Binder design review: DUF2922 domain-containing protein

The target is a DUF2922 domain-containing protein from Veillonella montpellierensis.

Target sequence: MVERQVLYLKFATPSGKESSVTVAHPKAGLTLADVTKVASVITDKQALESANKEPLVSFKKAYIVTTTTQELV

Starting minibinder: DEEEELKEAYRLFRERLESASDPEELRRYFYEFQYMLISFLLSDFPSSSILEILKEIYKVMIKKLEEAGILEEFRESGFKDLLFFAYAEEEEQ

Modelled complex:
């Protein structure tokens, strides 16, 4: 049985588009406060850009998606 | 192994960075490096060997930005804040 987790950070650009930043193997026990600390650097310093070369300027939400794969034998 | 694949990917990134001289290419690599730091801060791969590779990439990045005459553009870009968080985590281990 294989379990995978990916952290998604959702941001908005100046044009109003949604852009996602993904992090594989997120730390166990991450809180919104932990993530918001990093997301604030991204928005305040415009540290990352979207695929369309727009800065990420507003942090909207964060969540973890867990996927479980079970091989049938 | 995913960690070894990540280390190799980062070493290959360092080689691309060492070979780059075009300012626009270096700006793109700088954003890639900032993503690497963000991933290190939020991922459970906080090993000393990954941080060591990131420290080496930082030294090369600063050198390349300085050689291209664009280092000053990045003083307020947030990467120092991200490095400070990375160093703080290492000291707590």
């Amino acid at each position: 049985m294989v379990e995978r987790q990916v952290l998604y950070l959702k941001f908005a650009t100046p044009s109003g588009k949604e852009s996602s930043v993904t992090v594989a193997h997120p730390k166990a026990g991450l809180t919104l406060a932990d993530v918001t600390k990093v997301a604030s650097v991204i928005t305040d310093k415009q540290a990352l850009e979207s695929a369309n070369k727009e800065p990420l300027v507003s942090f909207k939400k964060a969540y973890i998606v867990t996927t479980t794969t079970q091989e049938l034998v | 192994d995913e960690e070894e694949e990540l280390k190799e990917a980062y070493r290959l990134f360092r080689e691309r960075l060492e070979s780059a001289s075009d300012p626009e290419e270096l700006r793109r690599y700088f954003y890639e490096f900032q993503y690497m730091l963000i991933s290190f801060l939020l991922s459970d791969f906080p090993s000393s060997s990954i941080l060591e590779i990131l420290k080496e990439i930082y030294k090369v990045m600063i050198k390349k930005l300085e050689e291209a005459g664009i280092l000053e553009e990045f003083r307020e870009s947030g990467f120092k804040d991200l490095l400070f968080f990375a160093y703080a985590e290492e000291e707590e281990q």

Every structure here is a computed model of target and binder, and every binding outcome is a prediction from those models, not a measurement.

1. The first variant combines F74L, R75K, F85M and E89Q, and it outperforms the starting design in silico. In the binder's fifth helix, Phe85 rests against target Lys37, whereas the more flexible Met85 brushes Lys37, Val38 and Val41. Gln89 trades a salt bridge to target Lys27 for a hydrogen bond. Positions 74 and 75, in the fourth helix, make no lasting contact before or after. A few contacts elsewhere disappear, so the gain has no clear source, and no single swap can take the credit. This variant becomes the working design.

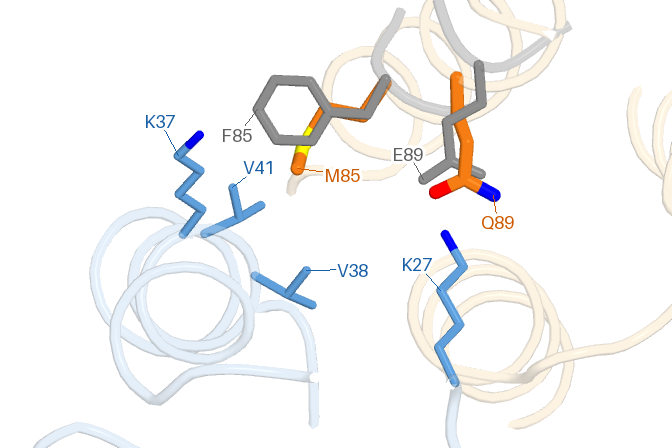
F85M and E89Q near target Lys27, Lys37, Val38 and Val41, with old side chains in gray, new ones in orange and target residues in blue. Throughout, dashed lines are the polar contacts of just the one model drawn; the discussion ignores those that don't recur across predictions.

2. Y35Q with L41E, both in the second helix, is disfavored by the calculation. Binder Tyr35 lies against target Val21 and hydrogen bonds to the backbone of Thr22; Gln35 gives up both and leans on target Leu48. Glu41 keeps the leucine's backbone hydrogen bond to target Lys27 and its contact with Val38, but sets a charge beside that valine. Either swap could be responsible, and neither is kept.

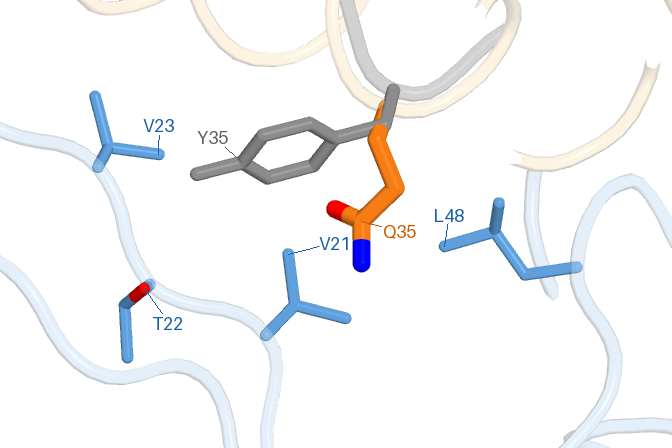
Y35Q with target Val21, Thr22, Val23 and Leu48.

3. Pairing Y35M with L42R is expected to hurt badly. The model cannot place this binder reliably, so there are no new contacts to read. In the working design, Leu42 sits among target Leu7, Val23, Val35 and Val38, and a charged arginine is probably a poor fit for so hydrophobic a pocket. Methionine also lacks the hydroxyl of Tyr35, so the blame cannot be divided.

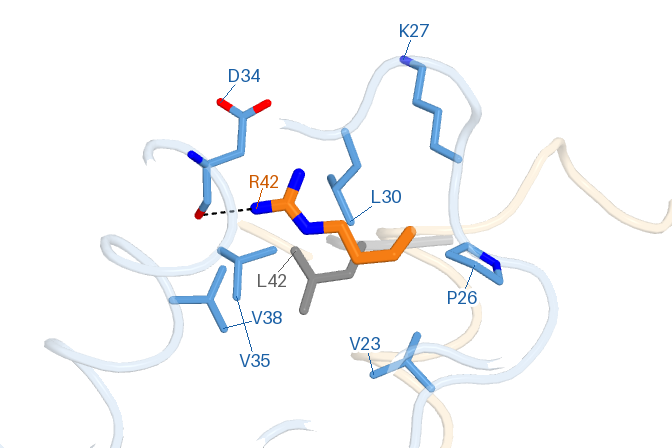
L42R with target Val23, Pro26, Lys27, Leu30, Asp34, Val35 and Val38.

4. Q34N, in the second helix, is favored by the calculation. Both glutamine and asparagine hydrogen bond to the backbone of target Ala47. The shorter amide may hold that bond with less flexibility to give up, although the contacts themselves do not explain the gain. Asn34 joins the working design.

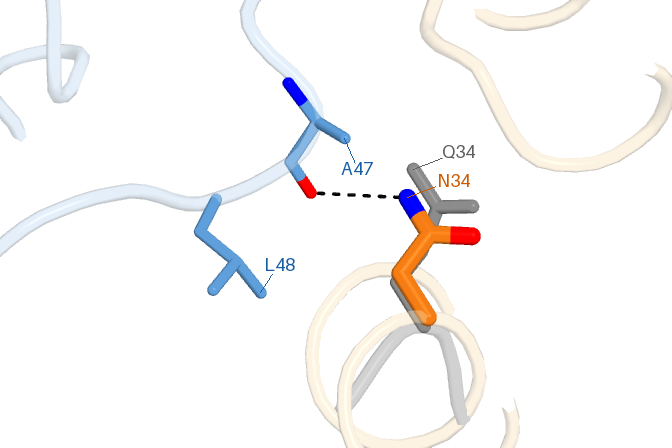
Q34N beside target Ala47 and Leu48.

5. D81I makes no appreciable difference in silico. In the working design, Asp81 of the fifth helix forms a salt bridge with target Lys45. Isoleucine replaces this with nonpolar contact against Val41 and Lys45, while binder Met85 loses touch with target Val38. The gains and losses may simply cancel, and Asp81 stays.

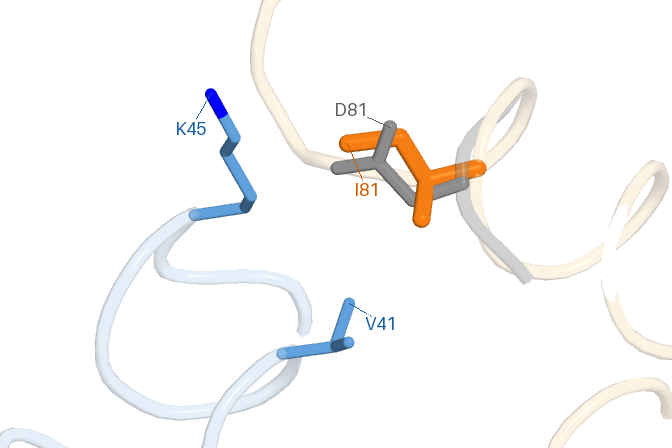
D81I with target Val41 and Lys45.

6. Together, I38V and P46S are expected to help. Binder Ile38, in the second helix, meets target Val38, Ile42 and Leu48; the smaller valine keeps Val38 and Ile42 and lets go of Leu48. In the following loop, Ser46 grazes target Lys27, where the proline had no lasting contact. Binder Asp81 now also rests against target Lys45, while binder Asp44 stops leaning on target Lys27. An easier fit at 38 or a more pliable loop could account for the result, and both swaps are carried forward.

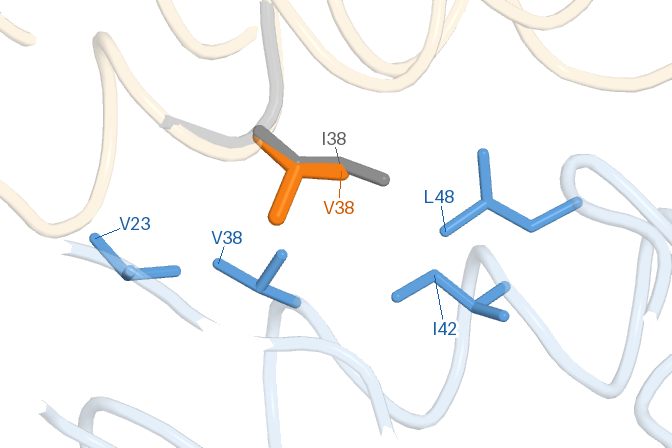
I38V with target Val23, Val38, Ile42 and Leu48.

7. With Y31V alone, the variant underperforms in silico. Tyr31, in the binder's second helix, covers target Ala47, Leu48 and Glu49 and hydrogen bonds to Glu49. Valine still reaches Leu48 and Glu49 but loses Ala47 and the hydrogen bond, and binder Asp81 no longer rests against target Lys45. This target loop seems to suit a broad ring with a polar tip, so Tyr31 remains.

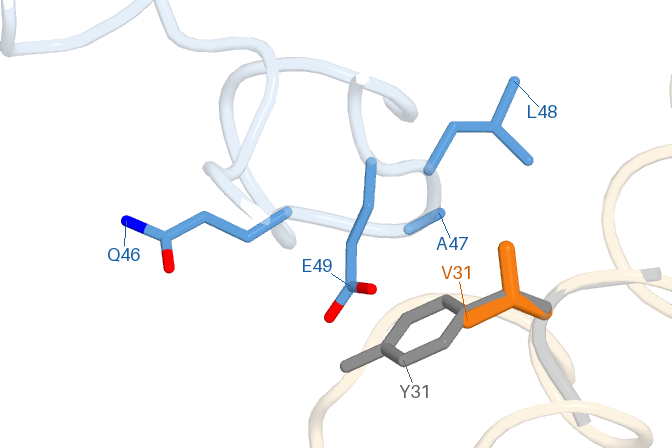
Y31V against target Gln46, Ala47, Leu48 and Glu49.

8. The calculation disfavors the combination of E2D, Y31K, Y35L and L42V. Val42 keeps the backbone hydrogen bond to target Lys27 and still meets Leu7 and Val23, but falls short of Leu30, Val35 and Val38, which Leu42 reaches in the working design. Leu35 leaves target Val21 and Thr22 for Leu48. Lys31 touches target Glu49 and bonds to the backbone of Gln46, without the tyrosine's wider coverage. Asp2 only skims target His25, to which Glu2 hydrogen bonds. An underfilled pocket is one plausible cause among several, and the set is dropped.

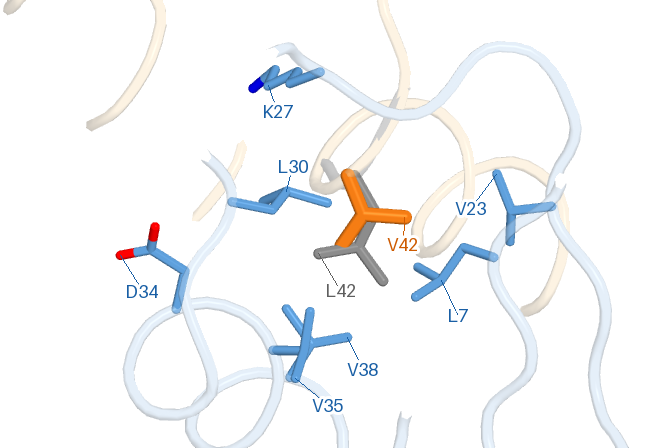
L42V with target Leu7, Val23, Lys27, Leu30, Asp34, Val35 and Val38.

9. L12R leaves the prediction essentially level with the working design. Neither side chain at this position in the first helix keeps contact with the target, which likely explains why adding a charge matters so little. Leu12 is retained.

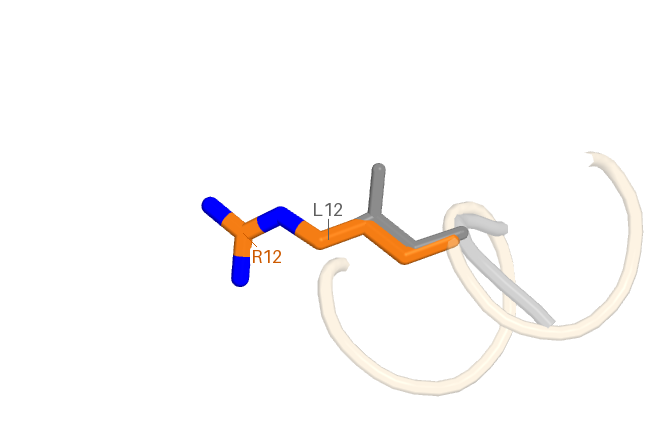
L12R, with no target residue close enough to be drawn.

10. Y31V accompanied by M36I is expected to hurt. Binder Val31 again touches target Leu48 and Glu49 while giving up Ala47 and the hydrogen bond to Glu49. Position 36, in the same helix, stays clear of the target as methionine or isoleucine. Since Y31V is unfavorable by itself, it is the likelier cause, and M36I does not rescue it.

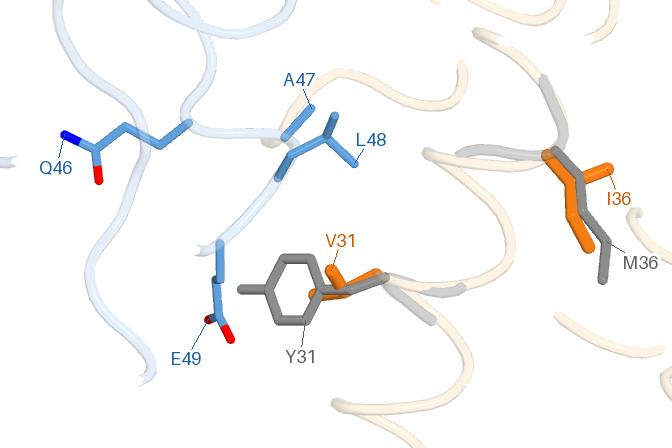
Y31V and M36I, with target Gln46, Ala47, Leu48 and Glu49.

11. L41H underperforms the working design in silico. The histidine preserves the backbone hydrogen bond to target Lys27 and the contact with target Val38. Nearby, however, binder Met85 loses that same valine and binder Gln89 loses its hydrogen bond to Lys27. A flat, polar ring may fit less well than leucine here and unsettle the fifth helix. This would also agree with the result for the variant carrying polar Glu41, and Leu41 stays.

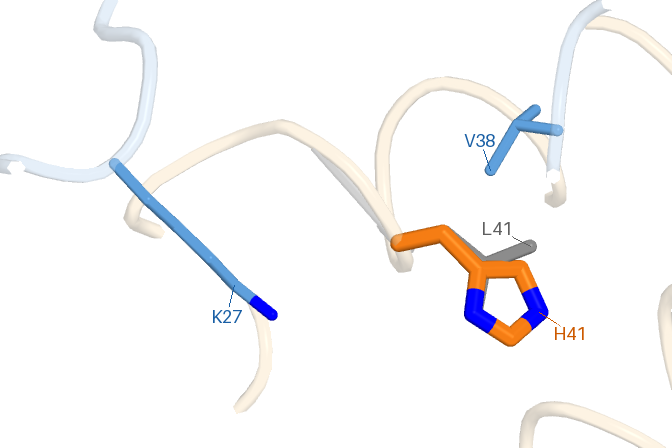
L41H beside target Lys27 and Val38.

12. L42K is strongly disfavored by the calculation. As with the arginine variant, no trustworthy bound arrangement emerges, and this time the swap stands alone. Binder Leu42 is surrounded by target Leu7, Val23, Leu30, Val35 and Val38, none of which can offset a buried charge. The cost of taking lysine out of water there is the probable explanation.

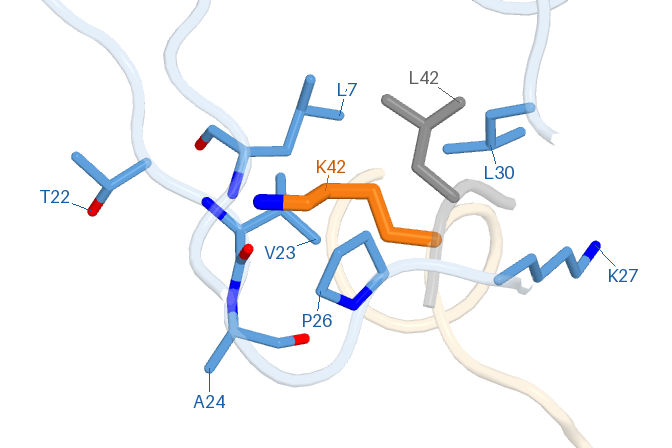
L42K laid onto the earlier design's pose, with target Leu7, Thr22, Val23, Ala24, Pro26, Lys27 and Leu30.

13. R14L is expected neither to help nor to hurt. This first-helix position has no sustained contact with the target as arginine or leucine, so removing the charge apparently leaves the interface alone. The working design keeps Arg14.

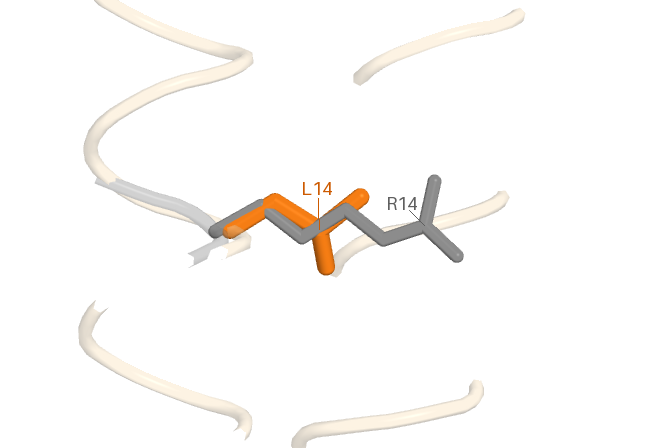
R14L, with no target residue near enough to show.

14. A variant with Y31V and D44G underperforms in silico. Of the tyrosine's target partners, Val31 now holds only Leu48. In the loop after the second helix, Gly44 keeps the aspartate's backbone-to-backbone hydrogen bond with target His25, a bond that needs no side chain. Losing Tyr31 is enough to explain the result, so the effect of the glycine remains open.

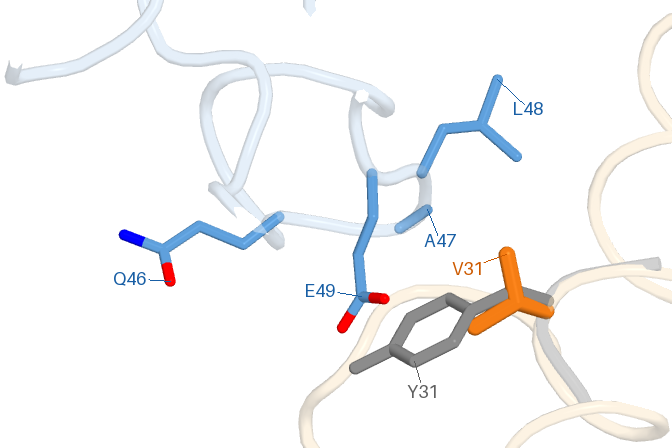
Y31V with target Gln46, Ala47, Leu48 and Glu49.

15. Y31V, D44G, F45L and K80D together are disfavored by the calculation. Binder Gly44 maintains the backbone bond to target His25, and Leu45 lies against that histidine as Phe45 does. Position 80, in the fifth helix, stays off the target. Binder Ser43 gains hydrogen bonds to the backbone of target Ala24 and His25, but these apparently do not make up for Val31, which again lacks the Ala47 contact and the Glu49 hydrogen bond. None of the swaps is adopted.

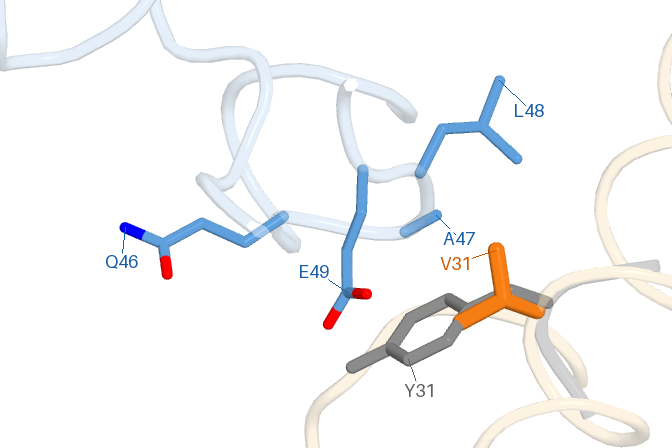
Y31V facing the target loop of Gln46, Ala47, Leu48 and Glu49.

16. The set E2F, F45Q, D81N and Q89N is expected to hurt. Binder Phe2 touches target His25 without the glutamate's hydrogen bond, and Gln45 takes over the phenylalanine's contact with that residue. Asn81 loses the salt bridge and makes only glancing contact with target Val41 and Lys45, while the shorter Asn89 no longer hydrogen bonds to target Lys27. Binder Ser43 and Asp44 gain contacts around target Ala24 and His25. The lost polar bonds may together outweigh these gains, but no swap is isolated.

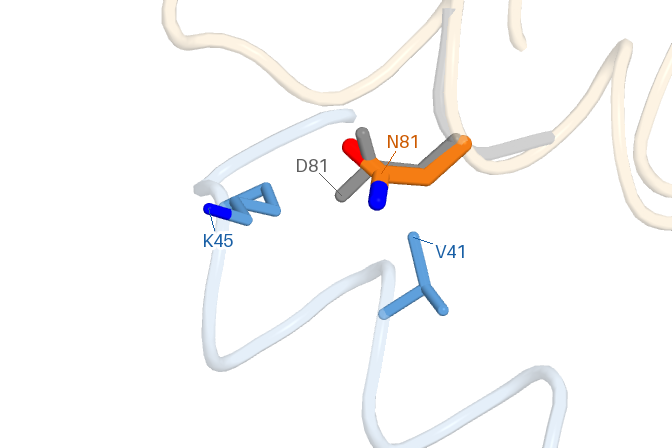
D81N with target Val41 and Lys45.

17. For K80E, the calculation shows no real preference. Although it neighbors binder Asp81, position 80 does not engage the target with either charge, which fits the flat result. Lys80 stays.

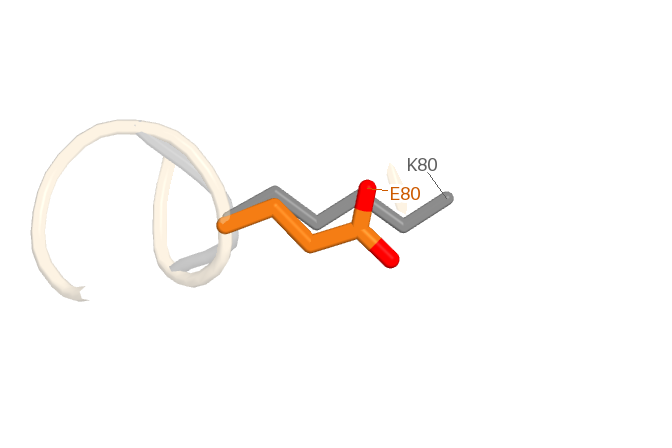
K80E, with no target residue within drawing range.

18. E2D by itself performs about as well as the working design in silico. Near the start of the first helix, the shorter aspartate exchanges a hydrogen bond to target His25 for a faint contact. That bond therefore seems to contribute little, which points to the other swaps as the trouble in variant 8. Glu2 is kept.

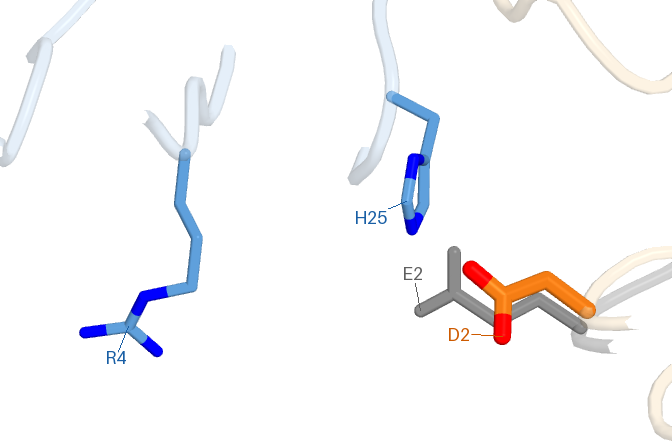
E2D near target Arg4 and His25.

19. L82Y is disfavored by the calculation. Leu82, in the fifth helix, sits against target Val41. Tyrosine keeps that contact, extends to target Val38 and hydrogen bonds to its backbone, and binder Asp81 picks up target Val41. However, binder Val38 loses target Ile42, Met85 loses target Val38, and Asp81 stops resting against target Lys45. The larger ring probably crowds its neighbors, costing more than its new contacts return.

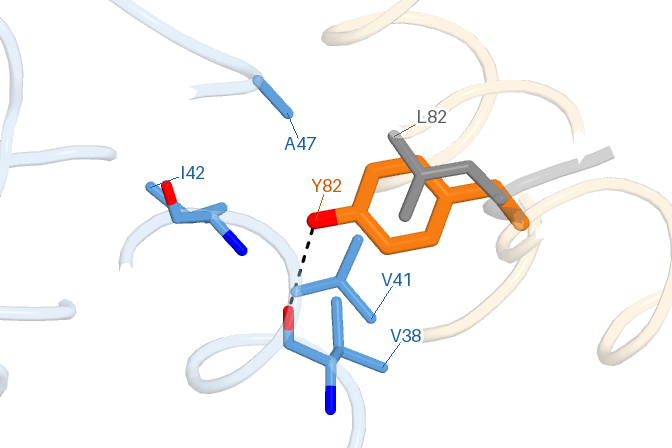
L82Y with target Val38, Val41, Ile42 and Ala47.

The best design overall is variant 6, which carries Q34N, I38V, P46S, F74L, R75K, F85M and E89Q. It outperforms the starting design in silico by a wide margin, and its interface is modeled with confidence.

Final sequence: DEEEELKEAYRLFRERLESASDPEELRRYFYEFNYMLVSFLLSDFSSSSILEILKEIYKVMIKKLEEAGILEELKESGFKDLLFMAYAQEEEQ

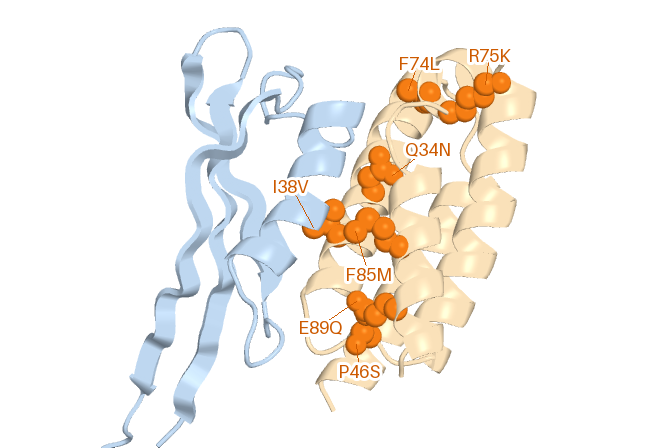
The whole final complex, with the target in pale blue, the binder in pale orange and side chains that differ from the start as orange spheres.

The predictions favor an interface built on the binder's second helix. Position 42 is the most sensitive, with leucine filling the hydrophobic pocket of target Leu7, Val23, Leu30, Val35 and Val38 while its backbone bonds to Lys27. Tyrosine is preferred at 31, covering target Ala47 through Glu49, as are asparagine at 34, bonding to the Ala47 backbone, and leucine at 41, against target Val38. Tyr35 is worth keeping on target Val21 and Thr22, though it is never swapped alone. Binder Val38, against target Val38 and Ile42, is favored in company with Ser46.

In support, the models place binder Asp44 and Phe45 at target His25, and Leu82 against target Val41. Binder Met85, on target Lys37 and Val38, and Gln89, at target Lys27, are favored as part of a group. Position 81 accepts either aspartate or isoleucine, and binder positions 2, 12, 14 and 80 tolerate the single swaps tried. The calculations argue most strongly against a positive charge at 42, and also against shrinking Tyr31 to valine, putting a polar side chain at 41, or enlarging Leu82 to tyrosine.